Side-chain changes in a minibinder against a Streptomyces anti-sigma factor antagonist

The starting design was an 89-residue minibinder modelled with its fourth and fifth helices against an anti-sigma factor antagonist from Streptomyces varsoviensis. All structures and outcomes here were computed, and none was measured in an experiment.

Target sequence: MGGGYHDGYATAPAGDLEYRAGSHLRLRTHATYGFTVAEPLGEIDIATVGEVRPLLDAVTEGPAPTLAVDLRATTFFDCAGLSLLSRLHNRITERGGRLYLVCDQPLTLRMLRIVGMDERLRPAPTLEAALARAS

Starting binder: MRRRRREEDEDEVEDFIELVKEFIEAAKERSGEAEILLPRILEEFRRASRRLRRRDFRALNRLLAEVDDPESLRALAEIMREFIDLENR

The predicted pose of the binder on its target:
Amino acid sequence: MGGGYHDGYATAPAGDLEYRAGSHLRLRTHATYGFTVAEPLGEIDIATVGEVRPLLDAVTEGPAPTLAVDLRATTFFDCAGLSLLSRLHNRITERGGRLYLVCDQPLTLRMLRIVGMDERLRPAPTLEAALARAS
Amino acid sequence: MRRRRREEDEDEVEDFIELVKEFIEAAKERSGEAEILLPRILEEFRRASRRLRRRDFRALNRLLAEVDDPESLRALAEIMREFIDLENR
């Protein structure tokens, strides 16, 4: 019995977990270098953010959550996705934590820049680059 | 009698998208009308926002991918900021 699913981690391995909405894989999580990394998958838009939001809330329970969100597996991202990130950032910072963002998709980066979220979220092109900012 | 609810919803969204396109054309032509249109765009967005569907946000993303002028980018940014604010209230 994998109690890790209830807590956002699968069994004893490094915490690679998959979360689905029906048959669609919506989020993967894993741990690396002491960080939880959340990877939303597929289309992140007005029709899907309601499935992803509670999963992100679950992995940020507790005090001072530290989370990296990796958008590289997304195939579409719109302003509903921006709202998701803004809400997540607020939730994490209100709890004393830190959010790191991985994104290399040009249109998503453009959206972050023009709405003024790029300075707060400081997207990095790779996970390694994002996590290097923790030091 | 007035149109059915579904037709009114589609008209409001169509009016909003059409107004955004009109703004982009005015901005490209450097028409002073672009400055007048922005407050109307935000007002129409507020009316239409709960009725916007997946396809409408895809249309806005396509417009964002295609425009390069500062006024059009500013207008799209203000629409997106307004959406973020409404969703997070």
């Amino acid at each position: 019995m994998g109690g890790g699913y209830h807590d956002g981690y699968a069994t004893a391995p490094a915490g690679d977990l998959e979360y689905r909405a029906g048959s669609h894989l919506r989020l993967r999580t894993h741990a690396t270098y002491g960080f939880t990394v959340a990877e939303p998958l597929g289309e992140i838009d007005i029709a899907t953010v309601g499935e992803v939001r509670p999963l992100l809330d679950a992995v940020t329970e507790g005090p001072a959550p530290t989370l990296a969100v990796d958008l590289r597996a997304t195939t579409f991202f719109d302003c509903a996705g921006l709202s998701l990130l803004s809400r997540l950032h607020n939730r994490i910072t209100e709890r004393g934590g830190r959010l790191y963002l991985v994104c290399d998709q040009p249109l998503t980066l453009r959206m972050l820049r023009i709405v003024g979220m790029d300075e707060r979220l400081r997207p990095a092109p790779t996970l390694e680059a994002a996590l290097a900012r923790a030091s | 009698m007035r149109r059915r609810r579904r037709e009114e919803d589609e008209d409001e969204v169509e009016d909003f998208i059409e107004l955004v396109k009109e703004f982009i054309e005015a901005a490209k032509e450097r028409s002073g009308e672009a400055e007048i249109l922005l407050p109307r765009i935000l007002e129409e967005f507020r009316r239409a926002s709960r009725r916007l569907r997946r396809r409408d946000f895809r249309a806005l993303n396509r417009l964002l991918a295609e425009v390069d002028d500062p006024e059009s980018l500013r207008a799209l940014a203000e629409i997106m900021r307004e959406f973020i604010d409404l969703e997070n209230r």

On helix 4, binder R54 and R58 formed salt bridges with target E43 and D45, N61 hydrogen-bonded to the backbone of target F77, and L64 lay against target L107, M111 and I114. On helix 5, binder M80, F83 and I84 covered a largely nonpolar surface including target I46, C79, L82 and V115. All changes below were to the binder.

The mutant R53Y+A77D+I84V ranked far worse than the start. It docked differently, with V84 leaving target L82 and S83 to graze the region around M111. Binder A77 had rested on target I114, whereas D77 sat near target D78, a likely repulsion despite its hydrogen bond to the C79 backbone. Y53 only brushed the target, as R53 had.

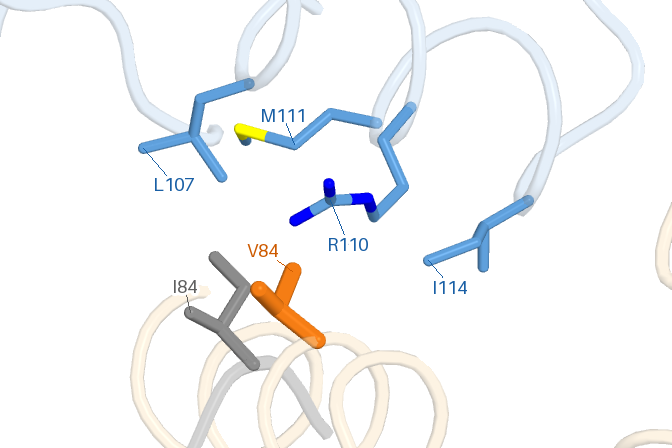
I84V near target L107, R110, M111 and I114, with the old binder laid onto the new pose; the old side chain is gray, the new one orange and target residues blue. Only one of the repeated predictions is pictured each time, with dashes for its possible hydrogen bonds; a bond that most other predictions lack is treated as absent in the text.

R58L+N61D+R81T was a much poorer predicted binder and could not be placed reliably. Leucine could not keep the salt bridges of binder R58, and D61 put a negative charge where asparagine had touched target D78. The change at 81 also shortened a side chain that had reached target V115.

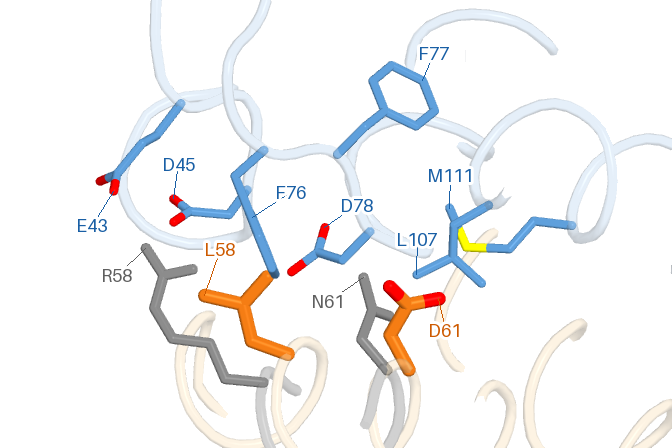
N61D and R58L laid onto the earlier pose, near target E43, D45, F76 and D78.

L64K+V67S+I84T also ranked far worse, with no dependable binding geometry. Lysine brought a charge to the nonpolar patch under binder L64, close to the positive target R110, and threonine made the contact with target L82 more polar. V67 had bonded to R110 through its backbone, which serine could in principle still do.

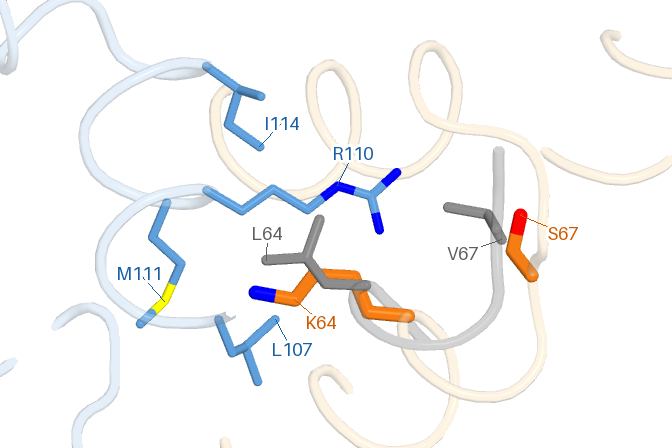
L64K and V67S laid onto the earlier pose, beside target L107, R110, M111 and I114.

With N61M+A65I+A77F, the design ranked much worse and its position became uncertain. Methionine lacked the amide that suited binder N61 to the target F77 backbone. The alanines facing target L107 and I114 both became bulkier, possibly crowding the interface.

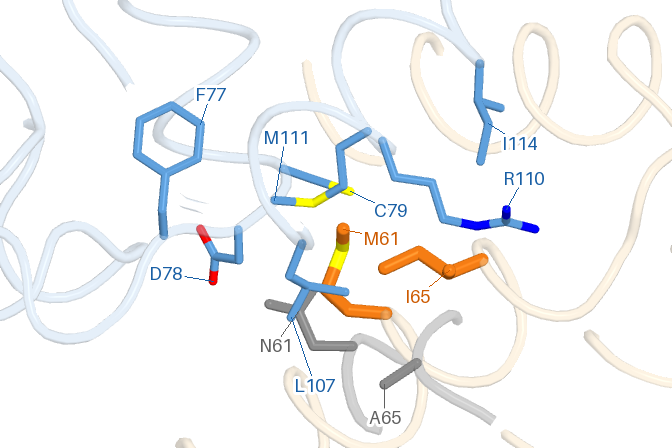
N61M and A65I with target F77, D78, L107 and M111.

L64F+A65L+I84Y made a far poorer predicted binder, again without a trustworthy pose. Each change enlarged a side chain already in contact, at 64 and 65 near target L107 and at 84 near target L82. Shape may have mattered more than added hydrophobic area.

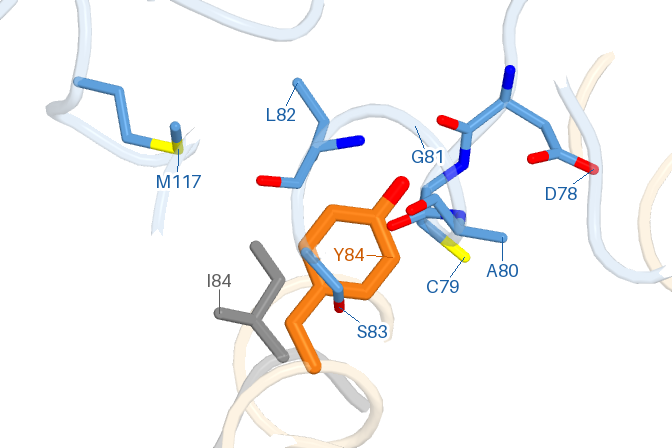
I84Y laid onto the earlier pose, near target C79, L82, S83 and M117.

The mutant N61M+L64Q+A77W ranked far below the start, and its docking was unresolved. It removed the amide by target F77, put a polar group where leucine had met target M111, and set a large ring at the alanine facing target I114. Any of these could have contributed.

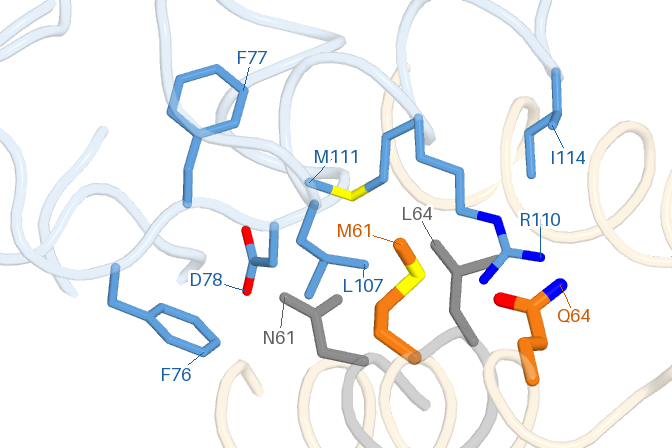
N61M and L64Q laid onto the earlier pose, near target F77, D78, M111 and I114.

L73F+A77L+F83I ranked much worse as well. Binder F73 lay against target L107, R110, M111 and I114, far more contact than leucine had made, and L77 moved from I114 to L82 and M111. But the binder shifted, I83 lost phenylalanine's hold on target I46, C79 and A80, and binder F57 left target D78 and C79. The local gains apparently did not compensate.

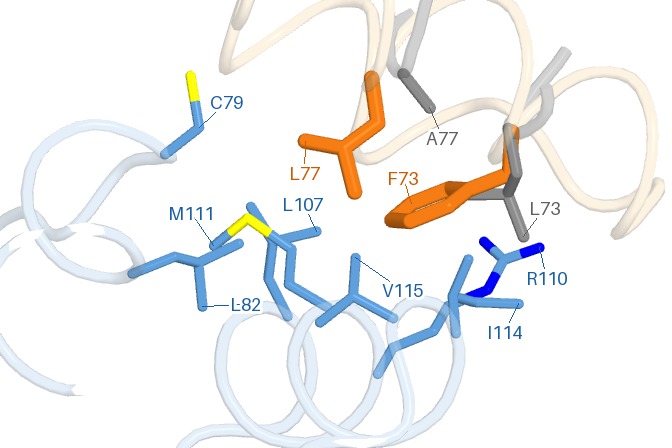
A77L and L73F near target L82, R110, M111 and I114, with the old binder laid onto the new pose.

A77S+I84M+E87P was a far poorer predicted binder. Binder S77 added a hydrogen bond to the target I114 backbone, and M84 extended its reach to target V115 and M117, while P87 lost glutamate's contact with target S83. Those contacts hardly explained the drop, though proline may have disturbed the end of helix 5.

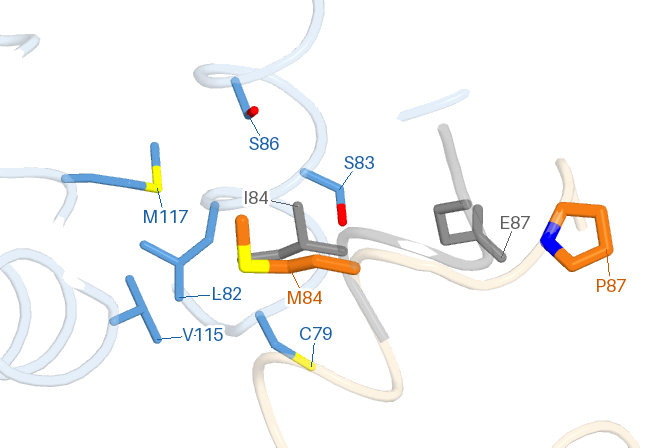
I84M and E87P with target L82, S83, V115 and M117.

L64K+A77G+I84L ranked far worse, and no convincing arrangement emerged. Lysine again replaced the leucine beside target M111 and R110, a plausible liability. However, the changes also removed the methyl group touching target I114 and reshaped the side chain on target L82.

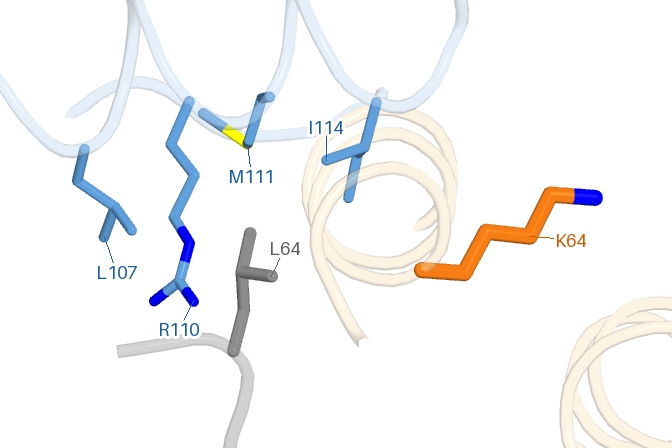
L64K laid onto the earlier pose, next to target L107, R110, M111 and I114.

R54H+N61G+A77L, too, was a much poorer predicted binder with an uncertain placement. Histidine, shorter and mostly neutral, was a weak substitute for the arginine paired with target E43 and D45. Glycine erased the side chain by target F77, and leucine added bulk facing target I114.

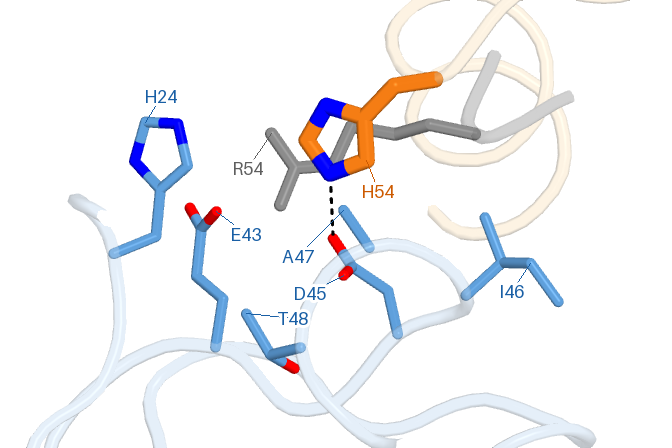
R54H with target E43, D45 and I46.

V67L+A77G+F83I ranked better and became the best design so far, so all three changes were kept. Binder L67 retained the backbone hydrogen bond to target R110, G77 only skimmed I114 and V115, and I83 made no lasting contact. Meanwhile binder R50 and R53 settled against target I46, with R50 bonding to its backbone. Binder R54 lost target E43, N61 lost L107, and L64 lost I114. Smaller side chains may have let the helices reseat, but A77G and F83I had each appeared in a mutant that ranked worse, so neither could take the credit alone.

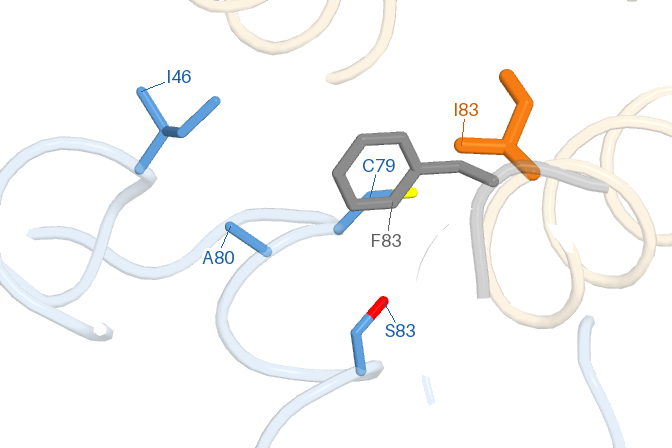
F83I with target I46, C79, A80 and S83.

Built on that design, R50F+N61D+R81Y ranked far worse. The binder moved, and none of the new residues held on to the target. Gone were the hydrogen bonds from binder R50, N61 and R81 to the backbones of target I46, F77 and I114, respectively, suggesting that these polar contacts had helped position it.

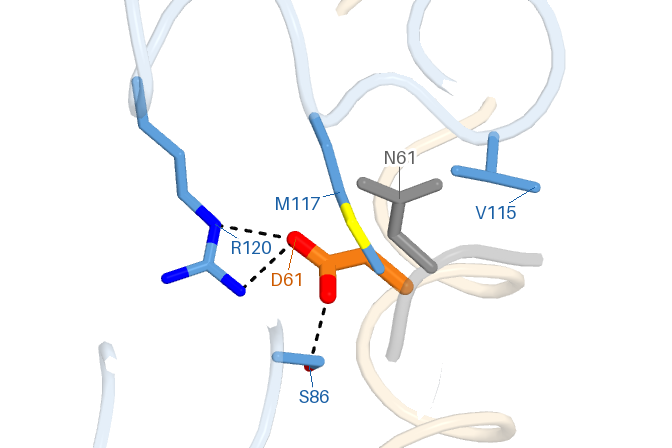
N61D near target S86, V115, M117 and R120, with the old binder laid onto the new pose.

R53M+R54Y+A65N was a much poorer predicted binder than the best design so far. Binder M53 still touched target I46, and position 65 remained marginal. Y54 lay against target D45 and I46 but could not form arginine's salt bridge to D45, the likeliest cost.

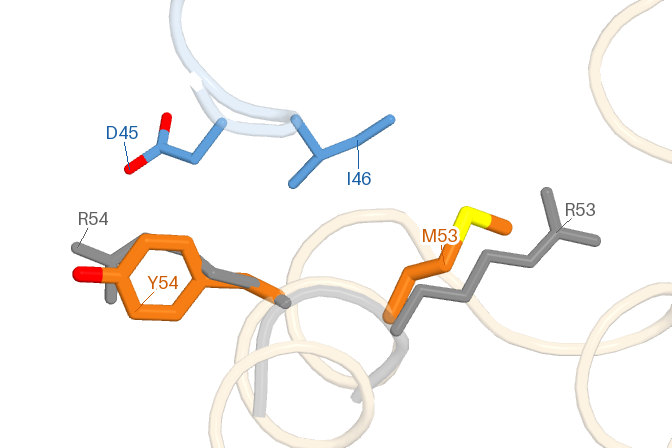
R54Y and R53M with target D45 and I46.

V13A+F57N+E87I was a better predicted binder and was carried forward whole as the best design so far. Binder F57 had covered target I46, D78, C79 and A80, whereas N57 touched only D78. In exchange, I87 covered target I46, C79, A80 and S83, where glutamate had merely grazed S83. Helix 5 thus seemed to take over this nonpolar patch, with binder I83 also reaching C79. Binder R54 regained target E43 and L64 regained I114, though R53 left I46. Position 13 stayed outside the interface, and no change was tested alone.

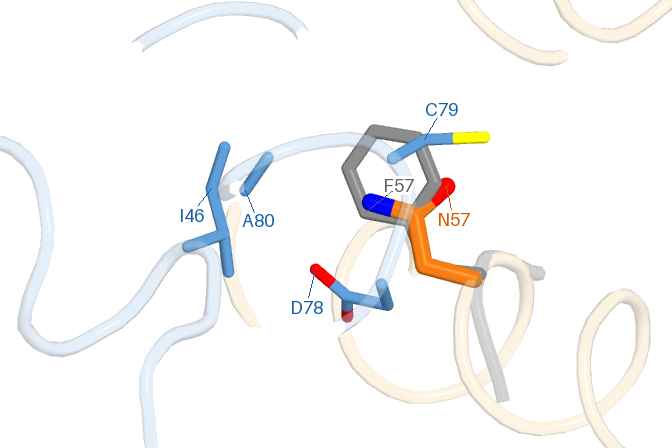
F57N with target I46, D78, C79 and A80.

Against this new design, L76I+R81Y+N88D ranked far worse. The pose shifted and all three positions disengaged. Binder L76 had touched target I114, while R81 and N88 had hydrogen-bonded to the backbones of target I114 and S83. An aspartate side chain normally cannot donate such a bond, which may have helped loosen helix 5.

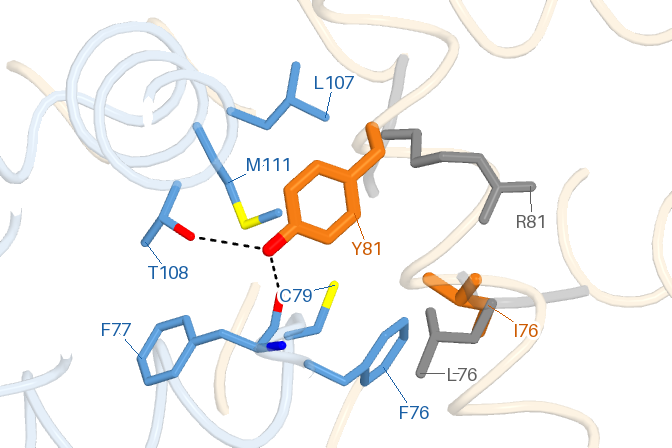
R81Y and L76I near target F76, F77, L107 and M111, with the old binder laid onto the new pose.

N61H+L64Q+L76I gave a far poorer predicted binder that could not be docked with confidence. It swapped the amide at target F77 for a ring and altered both binder L64 and L76, which had shared target I114. Glutamine was probably too polar for that surface.

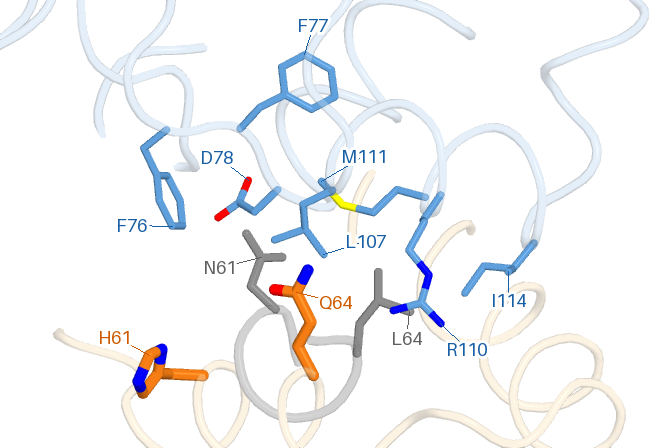
L64Q and N61H laid onto the earlier pose, beside target F77, D78, M111 and I114.

R50F+G77F+I84V ranked much worse than the best design so far. Binder F50 touched target I46 and A47 but lost arginine's hydrogen bond to the A47 backbone, and V84 traded target V115 for C79. F77 pressed on target I114 and V115, which glycine had only skimmed, while binder L64, L76 and M80 all lost I114. The ring may have wedged them away.

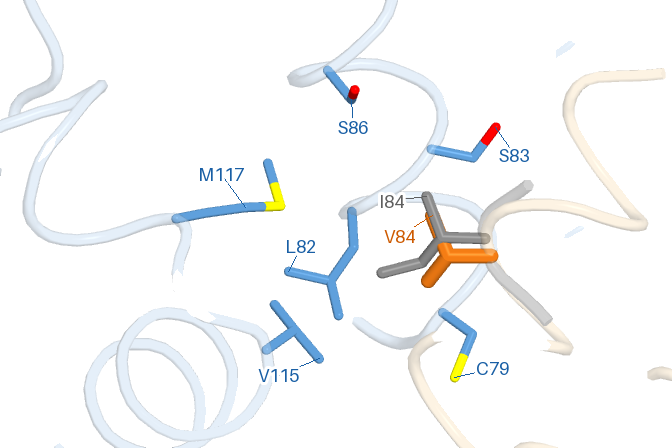
I84V with target C79, L82, S83 and V115.

The best design overall was the start with V13A+F57N+V67L+A77G+F83I+E87I. It ranked better than the start, and its interface was predicted with confidence.

Final binder: MRRRRREEDEDEAEDFIELVKEFIEAAKERSGEAEILLPRILEEFRRASRRLRRRDNRALNRLLAELDDPESLRALGEIMREIIDLINR

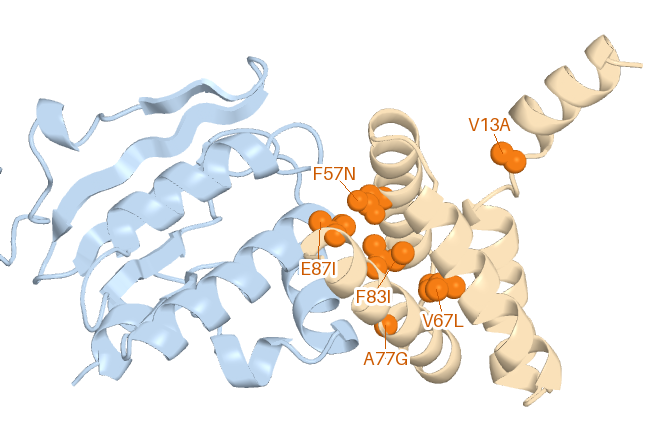
The final complex, with the target pale blue, the binder pale orange and side chains that differ from the start as orange spheres.

Since changes always came in groups, what this target wants can only be inferred. The predictions favored arginines at binder 54 and 58 for the acidic target E43 and D45. They also favored hydrogen-bond donors aimed at target backbone: binder R50 at A47, N61 at F77, R81 at I114 and N88 at S83. Between these, they favored aliphatic cover, with binder L64, L73, L76 and M80 around target I114, I84 on L82 and V115, and I87 on I46, C79 and A80, alongside the smaller N57 and I83.

The predictions argued against acids near target D78, polar or charged side chains at binder 64, and anything larger than alanine at 77. Every mutant that changed binder 61, 64 or 84 ranked far worse, and extra contact from a bulkier residue was no guarantee of a better predicted binder.